# Residue replacements in a minibinder for a DUF1893 protein

The target is the DUF1893 domain-containing protein from Gudongella.

Target sequence, possibly a single domain: MDKLGIAKKYLYDNDLKLVVMKDGIPLAISTDRGIKPVYDVYTKELHHLEGAYIADRVTGKAAAMLLSEAGIKGIYTDLISDAAIEILEQYPILVEYKKRVPYILNREGNDMCPIEKISRRVDDVEGLIKGIEEFFVQVGTTRRGAR

Starting minibinder: QILFADEEQADFFSRYLAKNRGEEGAILLLSSGSEEAKDAFAARLRAESPDAYDYFQSNRRMLRKLRQ

Co-folded model of the target and the binder:
Amino acid sequence: MDKLGIAKKYLYDNDLKLVVMKDGIPLAISTDRGIKPVYDVYTKELHHLEGAYIADRVTGKAAAMLLSEAGIKGIYTDLISDAAIEILEQYPILVEYKKRVPYILNREGNDMCPIEKISRRVDDVEGLIKGIEEFFVQVGTTRRGAR
Amino acid sequence: QILFADEEQADFFSRYLAKNRGEEGAILLLSSGSEEAKDAFAARLRAESPDAYDYFQSNRRMLRKLRQ
Repeated sequence: MDKLGIAKKYLYDNDLKLVVMKDGIPLAISTDRGIKPVYDVYTKELHHLEGAYIADRVTGKAAAMLLSEAGIKGIYTDLISDAAIEILEQYPILVEYKKRVPYILNREGNDMCPIEKISRRVDDVEGLIKGIEEFFVQVGTTRRGAR
Repeated sequence: QILFADEEQADFFSRYLAKNRGEEGAILLLSSGSEEAKDAFAARLRAESPDAYDYFQSNRRMLRKLRQ
């Protein structure tokens, strides 16, 4: 079984949403949806990503920008956007996916994912991080008030 | 939530695997092994490499925490 296959199996067998794996060993795991887990590993444990194999469920442009900048070796994902593929193709990264889409949709399926929109407006990882953090503040306020 | 492994423990576990089996057999235990198989492997790790044991048990704990 190749290294992506191992990461994919671990993701599915344990019902996870994200796995960061290096040398066949899980270094970070999550059941959270969205960009937050990728953002957290990038900002808190960036060194775990260098040479890592990623198993994910949904990979949009934002995740692709962070993971490619971090120097991953490969990624498997259930769903990937065109823009994510375009980013990853610029690097020596092995990419596997179940389904490719033009862009990532929001939960309702009626508009583009907010993070996908943010990623299209920024030029680099620094701008992306700022945009994601601003989004977390807005969502955190909404979740406290609404949820 | 995201959970992180201890880097030193993970490194000991990786080195244990390199010396003893290779990664595929141990990763299958991490992924799909029965609790009985995992307990037996943990007992072996405890005897041979306590730091690798710590990683293995922490991985099991992390998975249990996320399943709540």

All structures and effects on binding here are computed predictions, presumably reasonable guesses but not measurements.

## 1. Positions 1 and 2

The starting design is the first template, the best design so far, against which a variant is judged. This variant changes the binder's opening loop: glutamine 1 to lysine and isoleucine 2 to phenylalanine. The Gln1 backbone hydrogen-bonds to target Ser30 and Asp32, while Ile2 rests against target Ala28, Ser30, Pro37 and Asp40.

The modelled interface deteriorates sharply, and the template stays. The binder cannot be placed reliably, so its new contacts are unknown. A ring may not fit where isoleucine does, though the lysine could also be responsible.

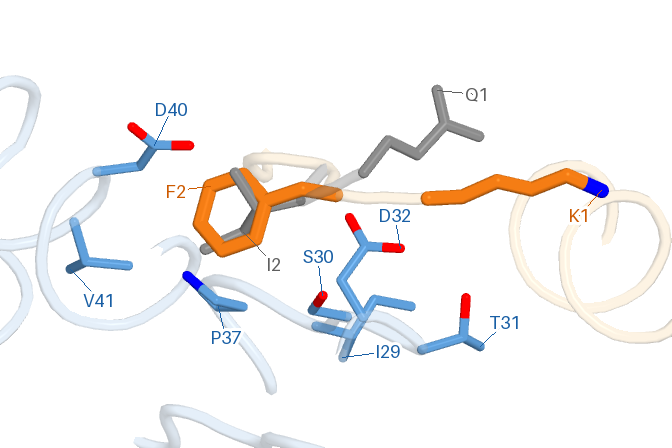
Glutamine 1 to lysine and isoleucine 2 to phenylalanine near target Ser30, Asp32 and Pro37, with old side chains gray, new ones orange and target residues blue. Each close-up shows one of several predicted models, with close polar atoms joined by dashes; the text goes by what most predictions agree on, which may be fewer bonds.

## 2. Positions 7 and 66

The replacements are glutamate 7 to tyrosine, in the binder's first helix, and leucine 66 to serine, in its fourth. Glu7 hydrogen-bonds to target His47 and leans on His48. Leu66 covers target Ile29, Ser30 and Thr31.

A large deterioration follows, and neither replacement is kept. Tyr7 lies against both histidines without the hydrogen bond, and Ser66 only grazes target Leu16 and Thr31. Binder Leu63 loses target Leu16 and Ile29, although binder Ile27 gains target Pro26. Small, polar serine probably loosens the fourth helix's hydrophobic packing.

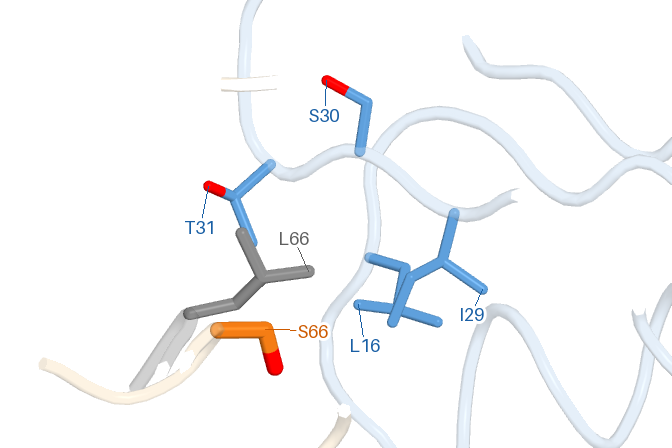
Leucine 66 to serine, with target Leu16, Ile29, Ser30 and Thr31.

## 3. Positions 30 and 63

This variant combines leucine 30 to threonine with leucine 63 to arginine. Leu30, in the second helix, contacts target Tyr10. Leu63, in the fourth, sits among target Tyr10, Asn14, Leu16 and Ile29.

The modelled interface deteriorates severely, so the pair is dropped. No dependable arrangement emerges, but burying arginine's charge in a largely nonpolar patch is a plausible cost.

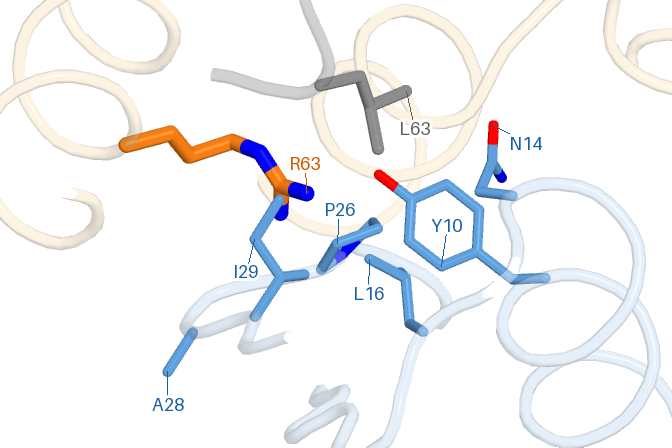
Leucine 63 to arginine, overlaid on the template's pose, near target Tyr10, Asn14, Leu16 and Ile29.

## 4. Positions 13 and 66

Phenylalanine 13 to tryptophan accompanies leucine 66 to serine. Phe13, in the first helix, lies against target Ile25, and Leu66 against target Ile29, Ser30 and Thr31.

The template stays, because the modelled interface deteriorates greatly and the binder's position becomes uncertain. Serine again removes nonpolar surface, while the larger tryptophan may crowd target Ile25.

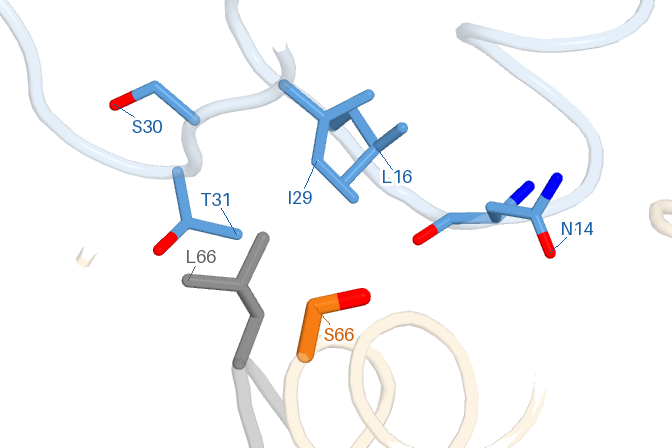
Leucine 66 to serine, overlaid on the template's pose, near target Leu16, Ile29 and Thr31.

## 5. Positions 5 and 30

Next come alanine 5 to leucine and leucine 30 to asparagine. Ala5, in the binder's strand, touches target Leu27 and pairs with it through backbone hydrogen bonding. Leu30 contacts target Tyr10.

The modelled interface deteriorates markedly, and both are discarded. With no trustworthy placement, the reasons are conjecture: leucine may be too bulky for the close strand pairing, or polar asparagine may suit the tyrosine ring poorly.

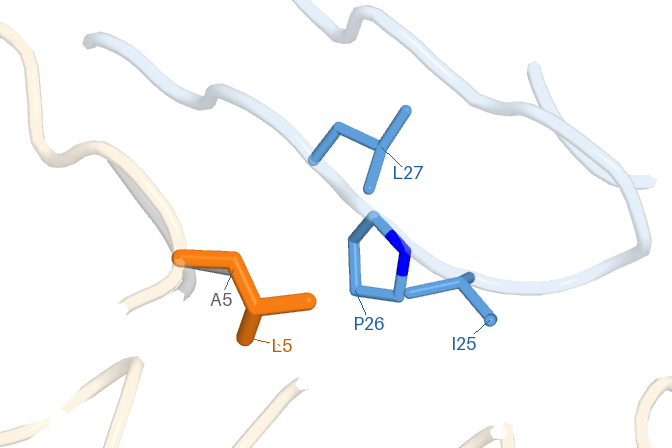
Alanine 5 to leucine, beside target Ile25, Pro26 and Leu27.

## 6. Positions 1 and 55

The variant carries glutamine 1 to asparagine and tyrosine 55 to leucine. Gln1 bonds through its backbone to target Ser30 and Asp32. Tyr55, in the fourth helix, rests on target Ile25 and hydrogen-bonds to the backbone of Pro26.

This pair is also set aside, as the modelled interface deteriorates steeply and the binding geometry is unresolved. Tyrosine offers both a flat ring and a hydroxyl group. Leucine has neither, which may matter more than shortening residue 1.

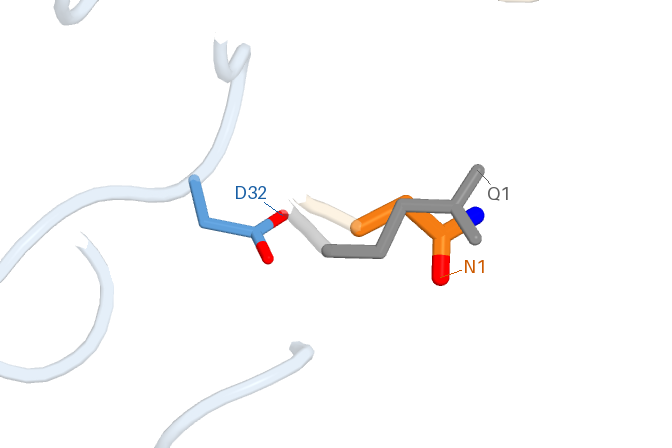
Glutamine 1 to asparagine, beside target Asp32.

## 7. Positions 14 and 27

The replacements are serine 14 to alanine and isoleucine 27 to leucine. Ser14, in the first helix, lightly brushes target Asp23 and Ile25. Ile27, in the second, contacts target Ile6.

The modelled interface improves, and this variant becomes the template. Ala14 only grazes target Ile25, binder Leu27 makes faint contact with target Ile6 and Gly24, and binder Ser31 loses its packing against target Asp13. These contacts do not explain the gain. Alanine and leucine both favor helices more than the residues they replace, so either might steady the binder's fold.

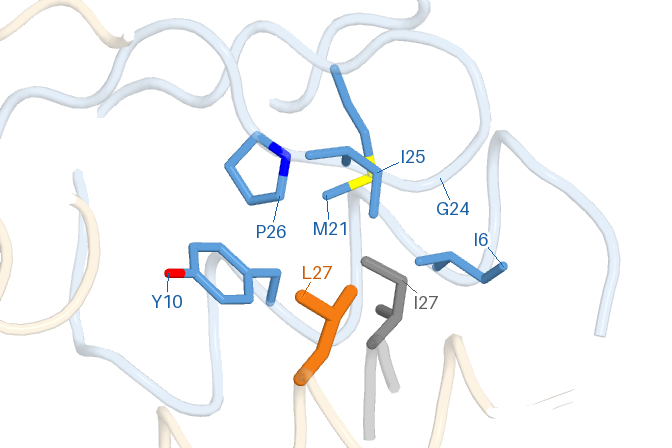
Isoleucine 27 to leucine, with target Ile6, Tyr10, Gly24 and Pro26.

## 8. Positions 63 and 66

Leucine 63 to tyrosine is paired with leucine 66 to serine. In the new template, Leu63 contacts target Tyr10, Asn14 and Ile29, and Leu66 contacts target Ile29, Ser30 and Thr31.

The modelled interface deteriorates heavily, with no credible docking, and the template stands. These leucines lie one helical turn apart and share target Ile29, so enlarging one while shrinking the other may spoil a joint packing surface.

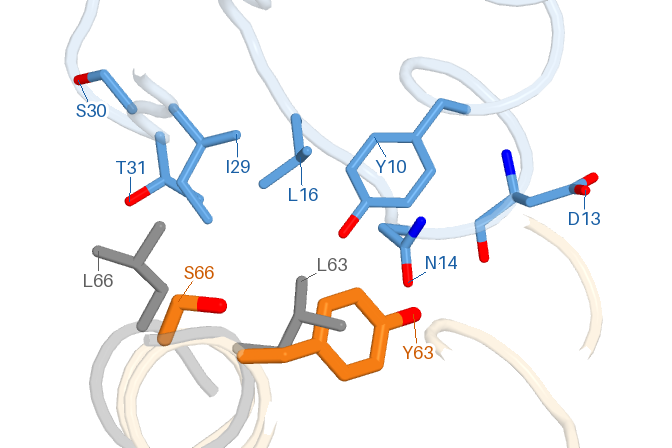
Leucine 63 to tyrosine and leucine 66 to serine, overlaid on the template's pose, near target Tyr10, Ile29 and Thr31.

## 9. Positions 63 and 66 again

The same residues flanking target Ile29 now change differently: leucine 63 to phenylalanine and leucine 66 to methionine.

Again the deterioration is large, the binder's placement is doubtful, and nothing is kept. Both newcomers are hydrophobic, so that property alone seems insufficient. A rigid ring or a long, flexible chain may fit less well than a compact, branched one.

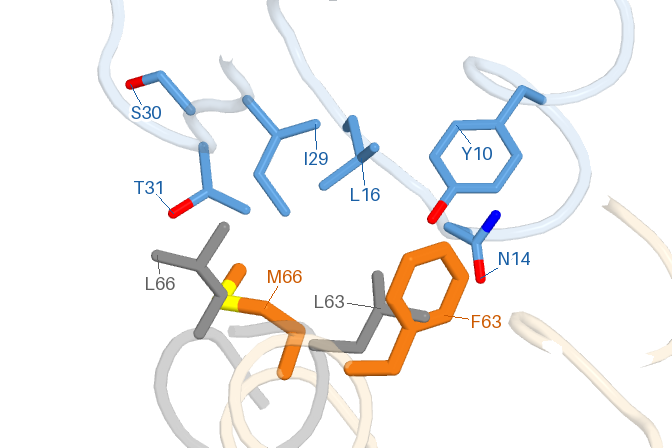
Leucine 63 to phenylalanine and leucine 66 to methionine, overlaid on the template's pose, near target Tyr10, Leu16 and Ile29.

## 10. Positions 2 and 13

This variant joins isoleucine 2 to leucine with phenylalanine 13 to asparagine. Ile2 nestles among target Ala28, Ser30, Pro37 and Asp40, and Phe13 covers target Ile25.

The modelled interface deteriorates drastically, leaving the contacts uncertain and the template unchanged. Asparagine probably cannot replace the ring's nonpolar cover, though moving the branch point at position 2 may also hurt.

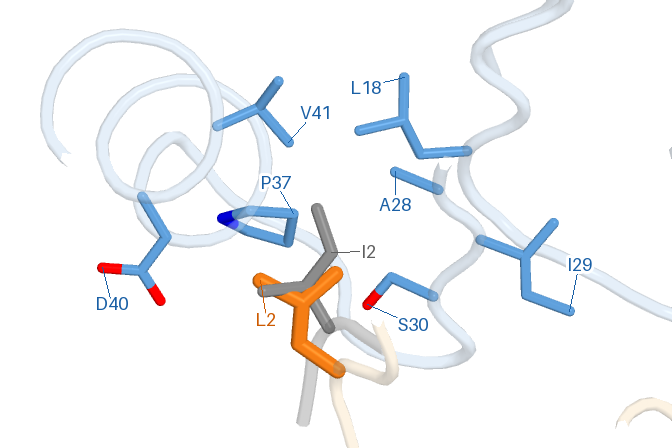
Isoleucine 2 to leucine, among target Ala28, Ser30, Pro37 and Asp40.

## 11. Positions 1 and 30

Here the replacements are glutamine 1 to valine and leucine 30 to tyrosine. Gln1 makes its backbone bonds to target Ser30 and Asp32, while Leu30 in this template just reaches target Asn14.

The modelled interface deteriorates strongly, and the pair is dropped. Val1 meets target Ile29 and Tyr30 meets target Tyr10, but residue 1's hydrogen bonds disappear and binder Leu66 loses target Ser30. The opening loop may have shifted, at a cost the new packing does not repay.

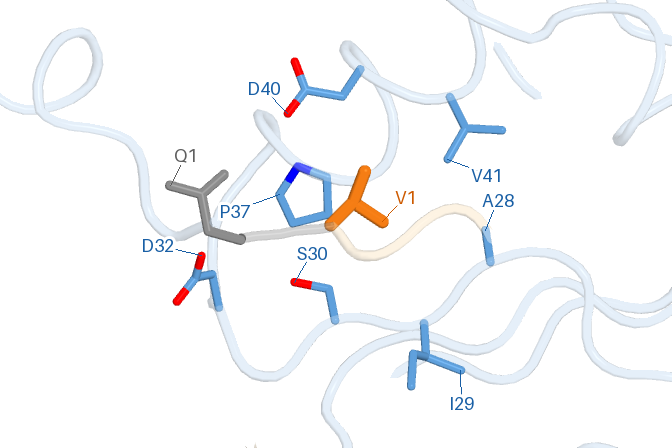
Glutamine 1 to valine, with target Ile29, Ser30 and Asp32.

## 12. Positions 2 and 4

Isoleucine 2 to tyrosine comes with phenylalanine 4 to methionine. Ile2 contacts target Ala28, Ser30, Pro37 and Asp40. Phe4, on the strand, reaches target Ala28, Val41 and Glu45.

Neither is retained, since the modelled interface deteriorates sharply and no clear binding mode remains. Both original side chains bridge a target strand and helix. Tyrosine may overfill that space, or methionine may lack the ring's broad packing face.

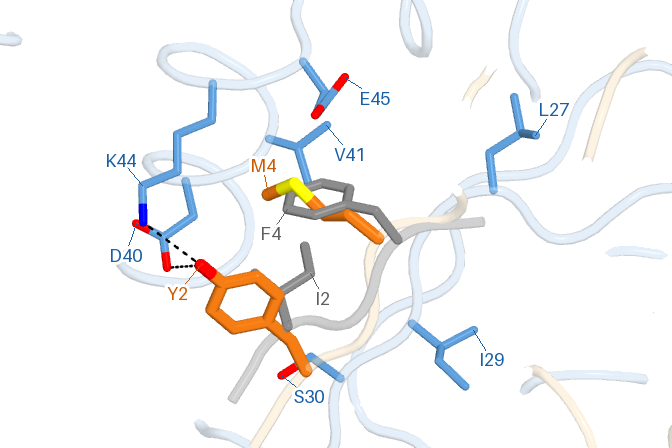
Isoleucine 2 to tyrosine and phenylalanine 4 to methionine, near target Ser30, Asp40, Val41 and Glu45.

## 13. Positions 7 and 63

The variant combines glutamate 7 to aspartate with leucine 63 to phenylalanine. Glu7 currently leans on target His48, and Leu63 on target Tyr10, Asn14 and Ile29.

A severe deterioration leaves the binder without a reliable position, and the template holds. Aspartate keeps the charge but shortens the reach. Phe63, shared with variant 9, is also suspect, although it is never tested alone.

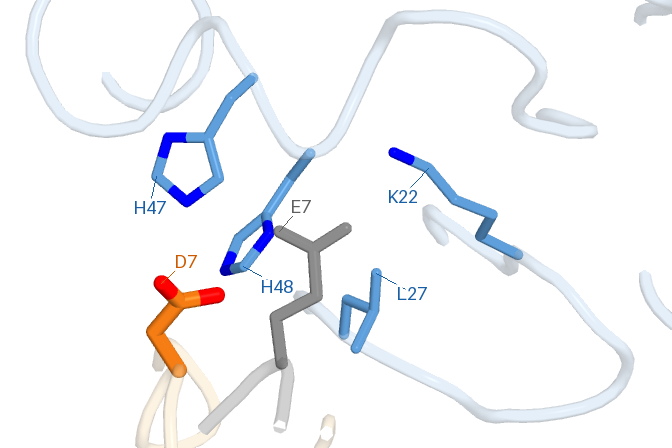
Glutamate 7 to aspartate, near target Lys22, His47 and His48.

## 14. Positions 1 and 59

Next are glutamine 1 to tyrosine and asparagine 59 to tryptophan. The Gln1 backbone bonds to target Ser30 and Asp32. Asn59, in the fourth helix, hydrogen-bonds to target Tyr10.

The modelled interface deteriorates greatly, and both are discarded. The complex is too uncertain to read. Tryptophan may be too large for a site served by a small amide, and tyrosine may disturb the opening loop.

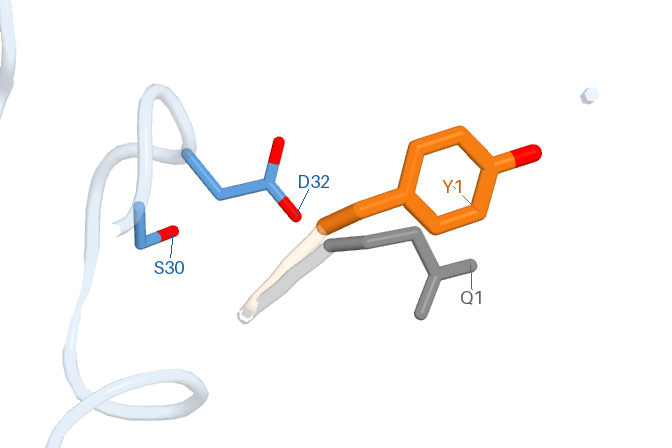
Glutamine 1 to tyrosine, beside target Ser30 and Asp32.

## 15. Positions 13 and 14

Two first-helix neighbors change: phenylalanine 13 to tyrosine and alanine 14 to valine. Phe13 rests on target Ile25, which Ala14 only skims.

The modelled interface deteriorates markedly, so the template stays. Yet Tyr13 still contacts target Ile25, and Val14 now presses against target Asp23 and Ile25. The contacts do not account for the loss. Valine's weaker helix preference or a poorly accommodated tyrosine hydroxyl might.

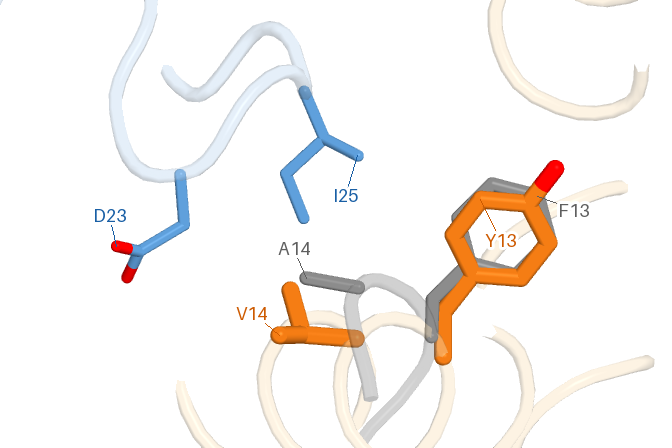
Phenylalanine 13 to tyrosine and alanine 14 to valine, with target Asp23 and Ile25.

## 16. Positions 59 and 66

Two fourth-helix residues change: asparagine 59 to glutamine and leucine 66 to isoleucine. Asn59 hydrogen-bonds to target Tyr10, and Leu66 covers target Ile29, Ser30 and Thr31.

The modelled interface improves, and both replacements enter the template. Gln59 preserves the hydrogen bond, while Ile66 keeps leucine's partners and adds target Leu16. Isoleucine's branching may fit this patch better, but the longer amide could contribute as well.

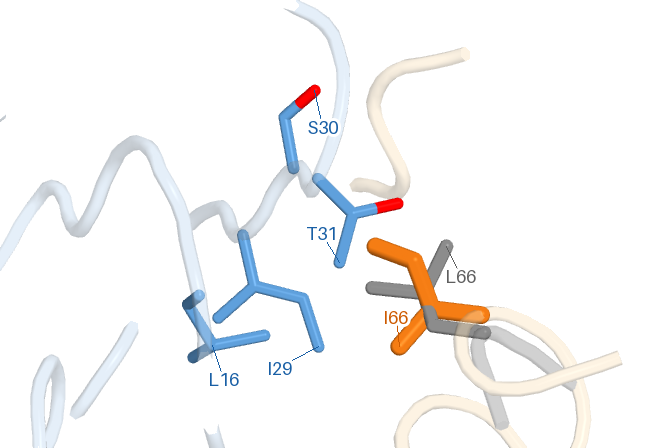
Leucine 66 to isoleucine, with target Leu16, Ile29, Ser30 and Thr31.

## 17. Positions 3 and 10

This variant carries leucine 3 to methionine and alanine 10 to isoleucine. Leu3, in the strand, pairs backbone to backbone with target Ile29. Ala10, in the first helix, sits at the edge of contact with target Ile25 and Leu27.

The modelled interface deteriorates steeply, with no convincing placement, and neither is kept. Isoleucine may crowd the target strand or weaken its own helix, while methionine might alter the packing that supports the binder's strand.

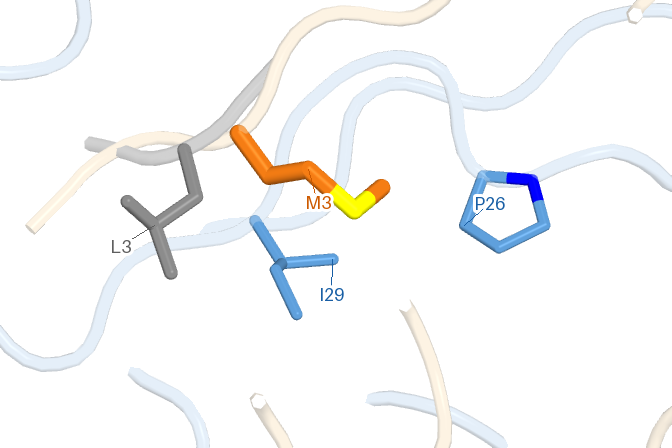
Leucine 3 to methionine, near target Pro26 and Ile29.

## The resulting design and what the target wants

Variant 16 is the best overall, with a confidently modelled interface that improves on the start. It carries serine 14 to alanine, isoleucine 27 to leucine, asparagine 59 to glutamine and leucine 66 to isoleucine.

Its sequence: QILFADEEQADFFARYLAKNRGEEGALLLLSSGSEEAKDAFAARLRAESPDAYDYFQSQRRMLRKIRQ

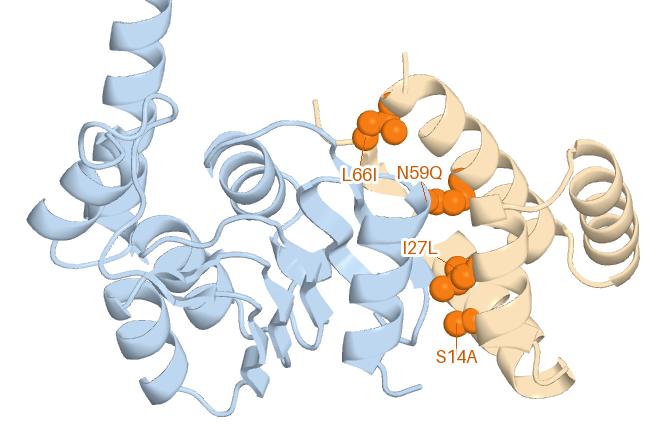
The whole final complex, with the target pale blue, the binder pale orange and side chains that differ from the start as orange spheres.

The predictions favor a binder that extends the target's sheet. Binder Leu3 and Ala5 pair with target Ile29 and Leu27, and the Gln1 backbone holds target Ser30 and Asp32. Alongside them, branched Ile2 and aromatic Phe4 pack between target Ala28 and the helix bearing Asp40 and Val41.

Around target Ile25, the favored binder residues are aromatic Phe13, small Ala14 and Tyr55, which also hydrogen-bonds to target Pro26. In the final model, binder Leu27 rests on target Tyr10 and Pro26, and acidic binder Glu7 forms a salt bridge with target Lys22 and hydrogen bonds with His47 and His48. On the fourth helix, the predictions favor an amide at 59 for target Tyr10, with branched aliphatic Leu63 and Ile66 around target Ile29.

Because every variant changes two residues, individual preferences remain inferences. The predictions argue against rings at 2, 59 or 63, charge at 63, serine or methionine at 66, extra bulk at 5, 10 or 14, and replacing Gln1 or the interface aromatics. They favor modest changes that preserve the strand pairing and hydrogen bonds while supporting the helices or refining the nonpolar fit.